User: A patch of greasy side chains, bordered by charges and backbone groups that water already satisfies, poses a chemical problem: how does a binder cover the first while accommodating the rest? The site is on a eukaryotic 14 kDa zinc-binding protein, and the design is a 77-residue minibinder.

Target: MSSEKEAALRRLDDSPTIFDKIIKKEIPSTVVYEDEKVLAFRDINPQAPTHILIIPKVKDGLTGLAKAEERHIEILGYLLYVAKVVAKQEGLEDGYRVVINDGPSGCQSVYHIHVHLLGGRQMNWPPG

Starting binder: GERERRVEELFRENLLDKQDQYSFRYAAAVGKRLGEPAEAAVAAFLRLFMPGLDPELKKPDSPYFQRLAEAYRLINQ

Expert: Each step compares one swap with the reference, the best design so far. Every structure and effect described here is computed, not measured.

User: The binder's Y26, on helix 2, lies against target I18, I22, I27 and I44 and hydrogen-bonds to the P28 backbone. Does Y26→M compromise recognition?

Expert: Yes, predicted recognition is severely compromised, and no reliable binding arrangement emerges. Methionine is hydrophobic, but probably cannot replace a broad ring tipped with a hydroxyl.

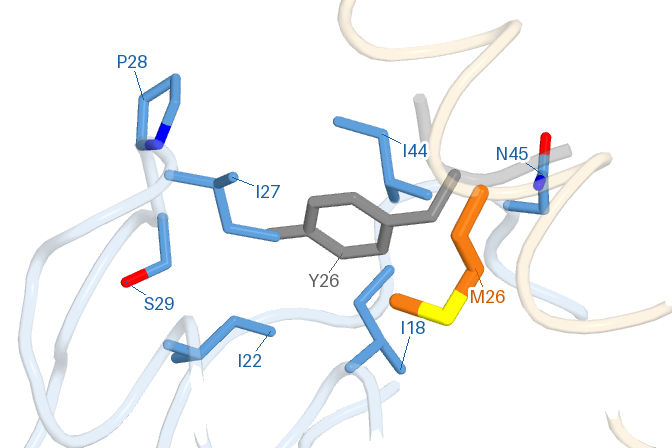
Y26→M, with the old side chain gray, the new one orange, and target residues including I18, I27, P28 and I44 blue. Here and below, any dashes link polar atoms that lie close in one sampled model; some don't hold up in repeat predictions, and the text doesn't count them.

User: The binder's loop residue P51 has no steady contact with the target. Is P51→Y bad news for binding?

Expert: Neither good nor bad, by prediction. The tyrosine hydrogen-bonds to target K21, but that bond may merely replace one with water. The reference keeps proline.

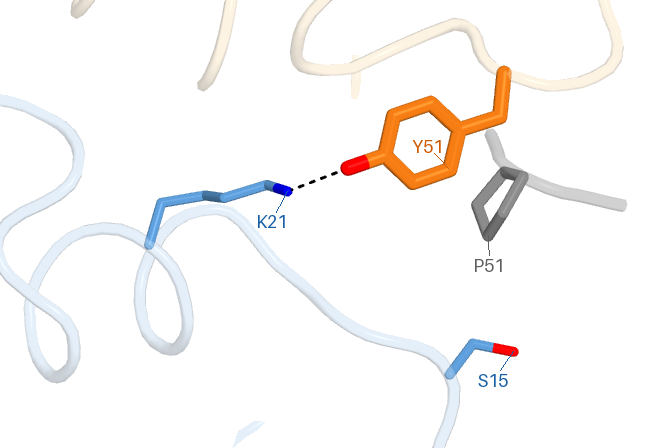
P51→Y beside target S15 and K21.

User: Binder Q19, on helix 2, touches target T17 and V110, hydrogen-bonds to the Y111 backbone, and shares a backbone-to-backbone bond with S109. Will the target be bound less tightly after Q19→L?

Expert: Yes, it is expected to be bound far less tightly. The binder's placement becomes uncertain, plausibly because leucine lacks the amide that pairs with the target's backbone.

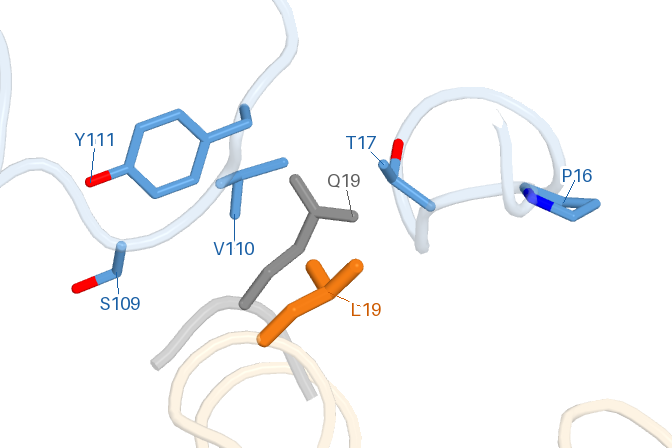
Q19→L near target T17, S109, V110 and Y111.

User: On helix 3, binder F49 rests against target I18, K21 and I27. Does the F49→L variant hold on more tightly?

Expert: Seemingly yes; its modelled grip tightens, and it becomes the reference. Leucine touches the same residues, while binder L48 loses a backbone hydrogen bond to target K21. The contacts do not explain the gain, though a smaller side chain may fit more easily.

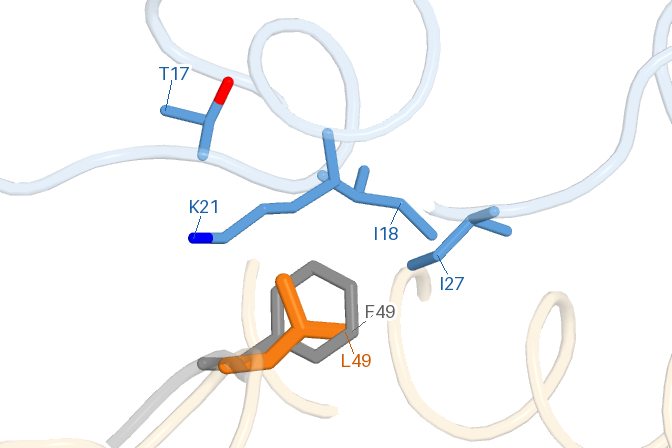
F49→L among target T17, I18, K21 and I27.

User: Binder S23, on helix 2, sits against target I18. Gain, loss or no change from S23→V?

Expert: A large predicted loss, with no dependable pose. Valine's branched side chain may crowd a spot where the helix passes close to the target.

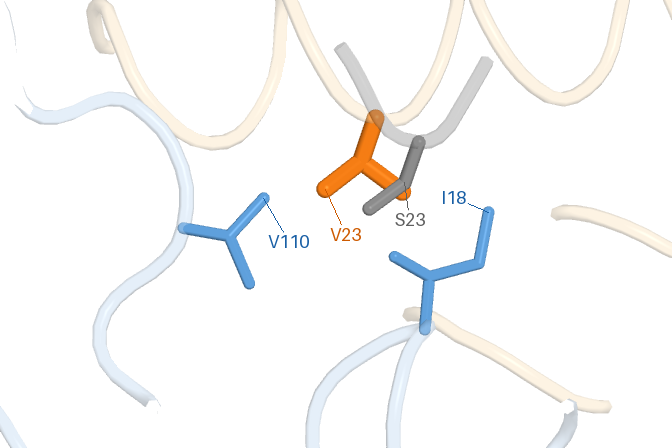
S23→V beside target I18 and V110.

User: Binder Q19 still meets target T17, S109, V110 and Y111. Is the Q19→H version a better binder than the reference?

Expert: No, it is predicted to be poorer. Histidine keeps the contacts with target T17, S109 and V110, but bonds to the backbone of I18 instead of Y111, and the binder shifts. The ring probably cannot reproduce glutamine's bonding geometry.

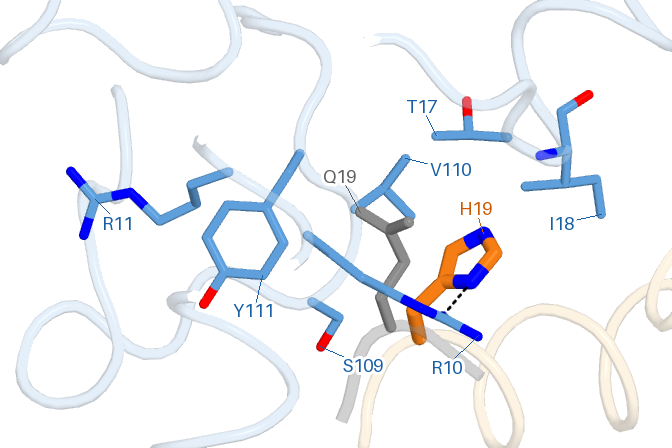
Q19→H with target T17, I18, S109, V110 and Y111.

User: Binder Y22, also on helix 2, nestles against target I18, S109 and V110. Does Y22→V compromise recognition?

Expert: Yes, computed recognition suffers badly, and the binder finds no convincing position. Valine is probably too short to span those residues.

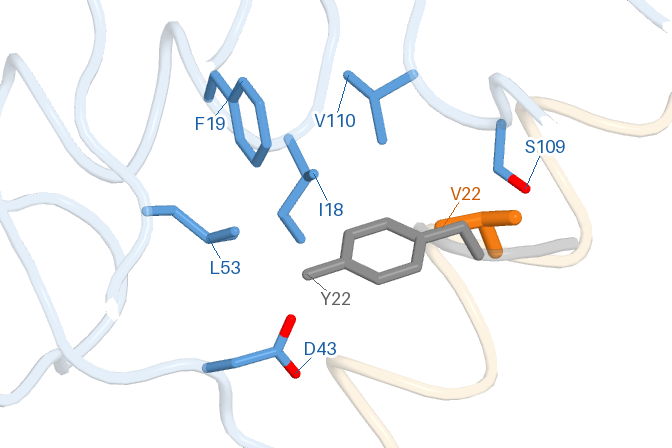
Y22→V near target I18, F19, S109 and V110.

User: Binder L34, further along helix 2, makes no consistent target contact. Is L34→E bad news?

Expert: No, it is good news for predicted binding, and joins F49→L in the reference. Glutamate only grazes target P28, so direct contacts explain little. A charged residue may simply suit this peripheral position better.

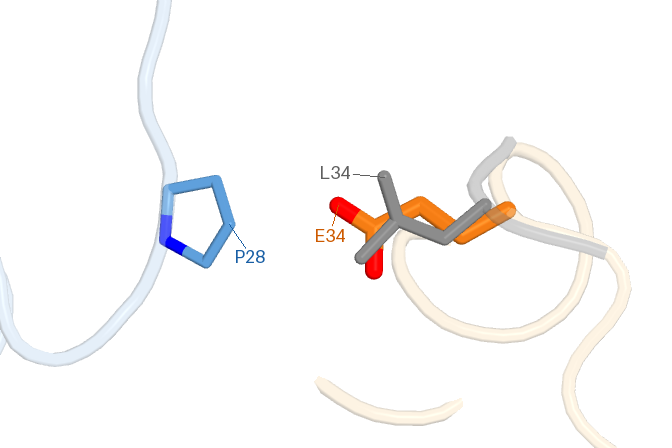
L34→E beside target P28.

User: Its neighbour, binder R33, just brushes target T30 and I44. Will the target be bound less tightly after R33→G?

Expert: Yes, much less tightly in the prediction. Glycine makes no lasting contact, and binder Q19 loses its backbone bond with target S109. Glycine's flexibility may weaken helix 2, which carries most of the interface.

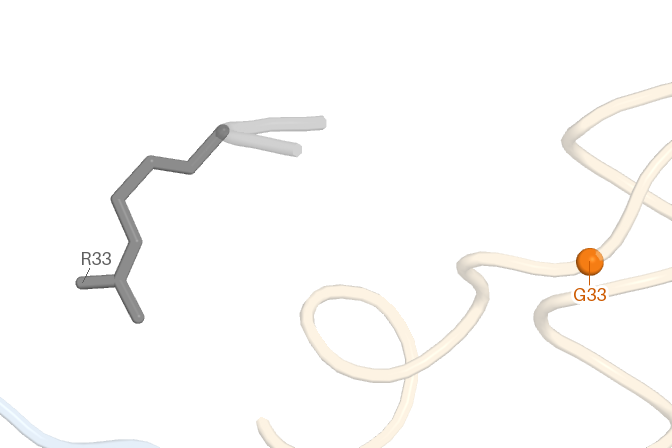
R33→G, with the old binder laid onto the new pose and no target residue close enough to draw.

User: In the reference, the binder's loop residue L15 leans on target M1 and L9. Does the L15→E variant hold on more tightly?

Expert: Seemingly yes; predicted binding improves, so the reference now carries L15→E/L34→E/F49→L. Glutamate has no steady partner, but binder D17 now touches target E6, and binder Q19 meets target R10 while losing its backbone bond with S109. Releasing the leucine contact may let the loop settle more favorably.

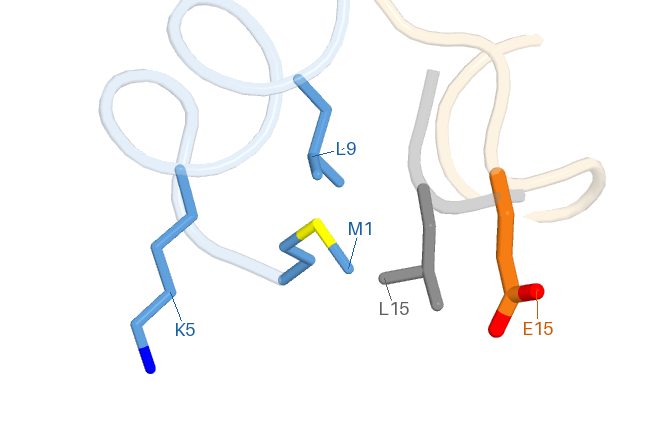
L15→E near target M1, K5 and L9.

User: Binder Y22 now touches target F19 as well as I18, S109 and V110. Gain, loss or no change from Y22→L?

Expert: A large computed loss, leaving no trustworthy pose. Hydrophobicity alone seems insufficient without tyrosine's reach and flat face.

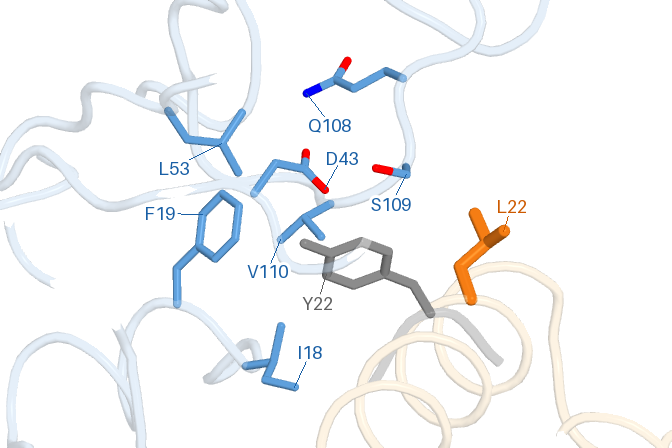
Y22→L among target I18, F19, S109 and V110.

User: With the same contacts at stake, is the Y22→K version a better binder than the reference?

Expert: No, it is predicted to be far poorer, and its placement is unresolved. Lysine has length, but probably brings a poorly compensated charge into largely nonpolar surroundings.

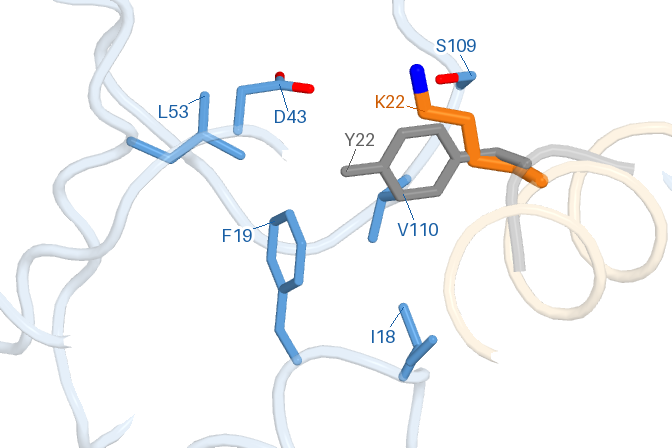
Y22→K with target I18, F19, D43 and V110.

User: Binder Q19 now lies against target R10 and V110 and still bonds to the Y111 backbone. Does Q19→W compromise recognition?

Expert: Yes, modelled recognition falls sharply, with no well-defined complex. The bulky indole probably cannot fit where the slim amide does.

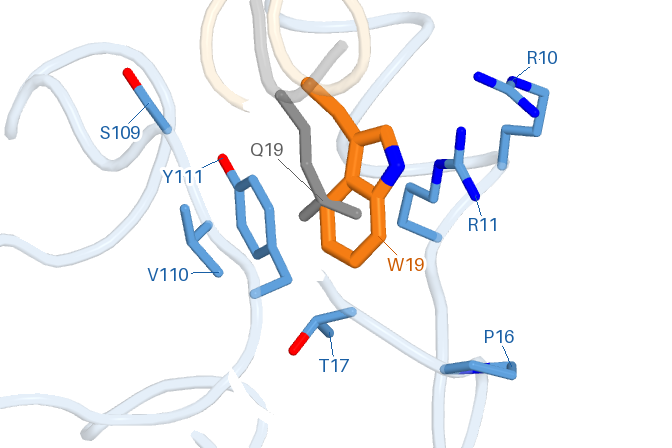
Q19→W near target R10, V110 and Y111.

User: Is Q19→R, replacing that same glutamine, bad news for binding?

Expert: Yes, very bad news in the prediction. Arginine only skims target S109, while binder D17 loses its packing against target E6, and binder Y22 against target F19. A long positive side chain near target R10 may be repelled, unsettling its neighbours.

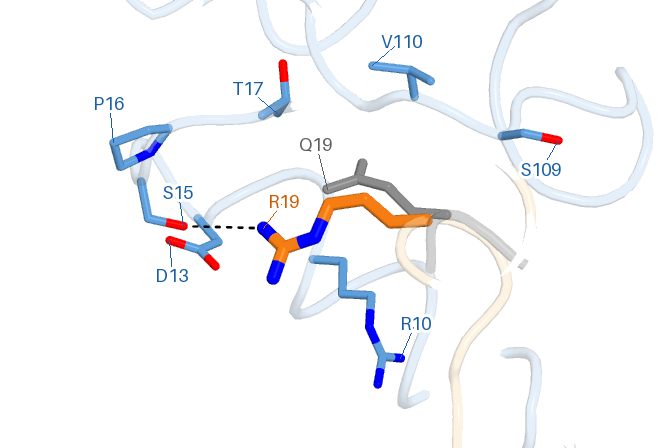
Q19→R beside target R10, T17, S109 and V110.

User: Will the target be bound less tightly after Q19→Y, again at the spot touching target R10, V110 and Y111?

Expert: Yes, less tightly, as computed. Tyrosine touches target R11, T17, I18, S109 and V110 and bonds to the I18 backbone. However, the Y111 bond goes, as do the salt bridges from binder D17 and D20 to target R10 and the packing on target E6. Broader contact apparently does not repay those losses.

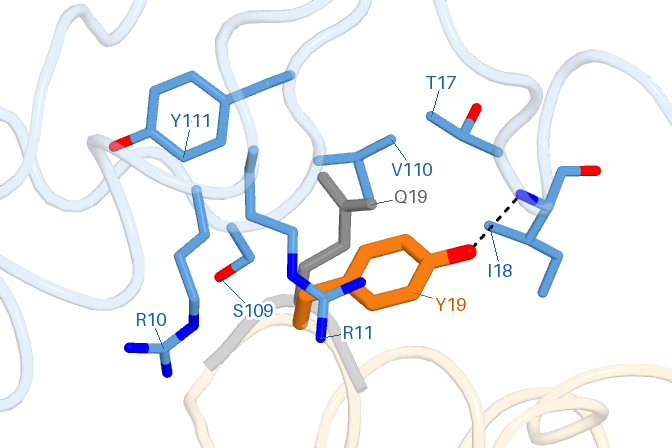
Q19→Y among target R10, R11, I18, V110 and Y111.

User: Binder L48, on helix 3, rests on target I27. Does the L48→R variant hold on more tightly?

Expert: Seemingly not; its predicted grip loosens. Arginine makes only glancing contact with target K21, E26 and I27. Binder D17 and K18 find new partners, but binder Q19 and D20 lose their interactions with target R10. The likely cost is a snug hydrophobic contact, with no salt bridge to target E26 in return.

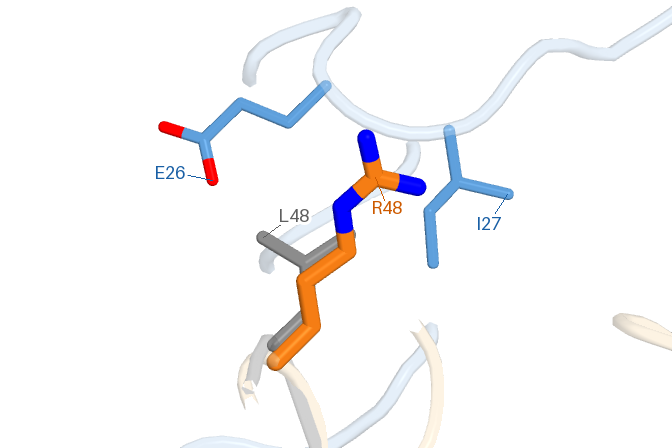
L48→R beside target E26 and I27.

User: Binder Y26 still covers target I18, I22, I27 and I44 and bonds to the P28 backbone. Gain, loss or no change from Y26→F?

Expert: A predicted loss. Phenylalanine keeps the isoleucine contacts but cannot make the hydrogen bond, which suggests that the hydroxyl matters. Distant contacts also rearrange, with binder D20 losing its salt bridge to target R10, so that bond may not be the whole reason.

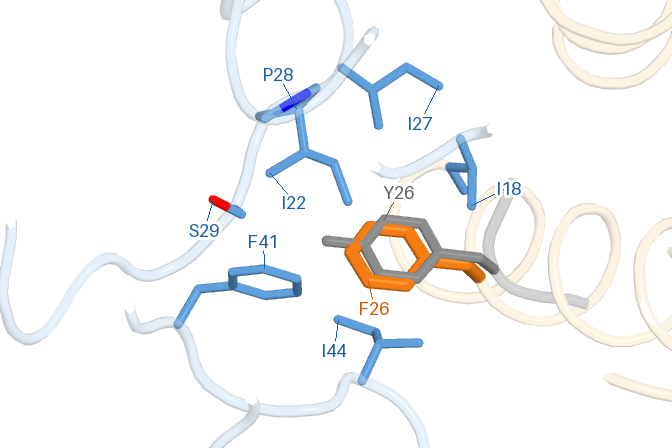
Y26→F among target I18, I22, I27, P28 and I44.

User: Binder Y22 remains against target I18, F19, S109 and V110. Is the Y22→R version a better binder than the reference?

Expert: No, it is expected to be much poorer. Of those partners, arginine keeps only S109, and a new salt bridge from binder D17 to target R11 does not rescue it. Its flat but charged tip seems a poor substitute for an aromatic ring.

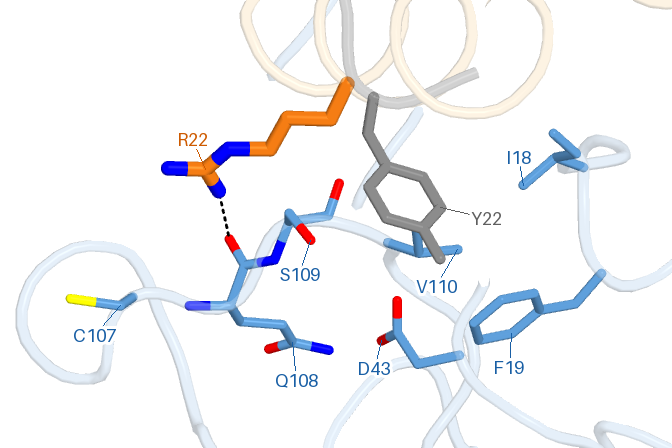
Y22→R near target I18, F19, S109 and V110.

User: The binder's loop residue D17 forms a salt bridge with target R10, yet also touches the like-charged E6. Does D17→L compromise recognition?

Expert: Yes, predicted recognition drops steeply. Leucine scarcely reaches target A7, binder Q19 comes away from target R10, and binder Y22 from target I18 and F19. The salt bridge probably helps position this region, outweighing any repulsion.

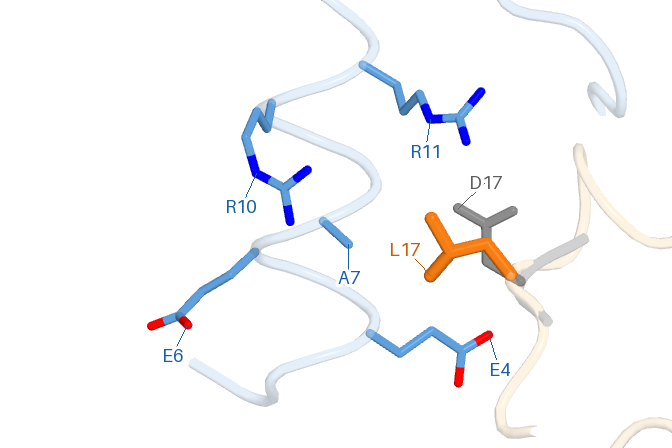
D17→L with target E6, A7, R10 and R11.

User: Which design ranks best overall?

Expert: The one carrying L15→E/L34→E/F49→L. It is predicted to bind far better than the start, with a confidently modelled interface.

Final binder: GERERRVEELFRENELDKQDQYSFRYAAAVGKREGEPAEAAVAAFLRLLMPGLDPELKKPDSPYFQRLAEAYRLINQ

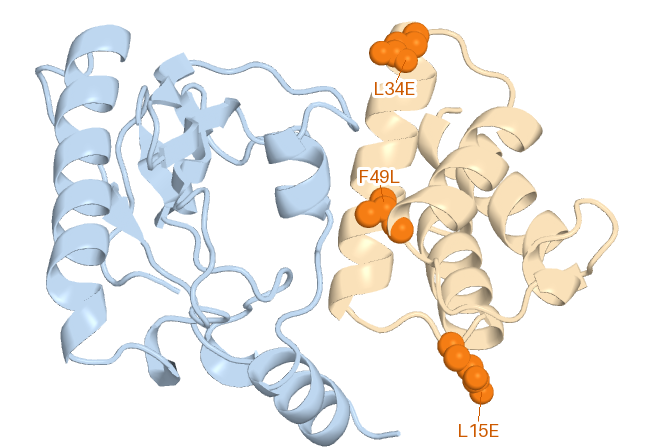
The whole final complex, with the target pale blue, the binder pale orange, and the side chains of L15→E/L34→E/F49→L as orange spheres.

User: What does this target want from a binder?

Expert: The predictions favor a helix that lays tyrosines across the hydrophobic patch. Binder Y22 covers target I18, F19 and V110, while binder Y26 spans the isoleucine cluster and offers its hydroxyl to the target's P28 backbone. On the same helix, binder Q19 supplies an amide for the target's Y111 backbone and outranks every replacement tried, and the small binder S23 is preferred to valine.

Beside that core, the predictions favor leucines at binder positions 48 and 49, against target I27, and an acidic binder D17, which joins D20 in pairing with target R10. At binder positions 15 and 34, glutamate fares better than leucine despite making little direct contact.

They argue against aliphatic or positive side chains at binder position 22, losing the ring or hydroxyl at 26, arginine at 48, and glycine within the helix at 33. They also disfavor trading a well-placed polar group at 17 or 19 for extra hydrophobic bulk.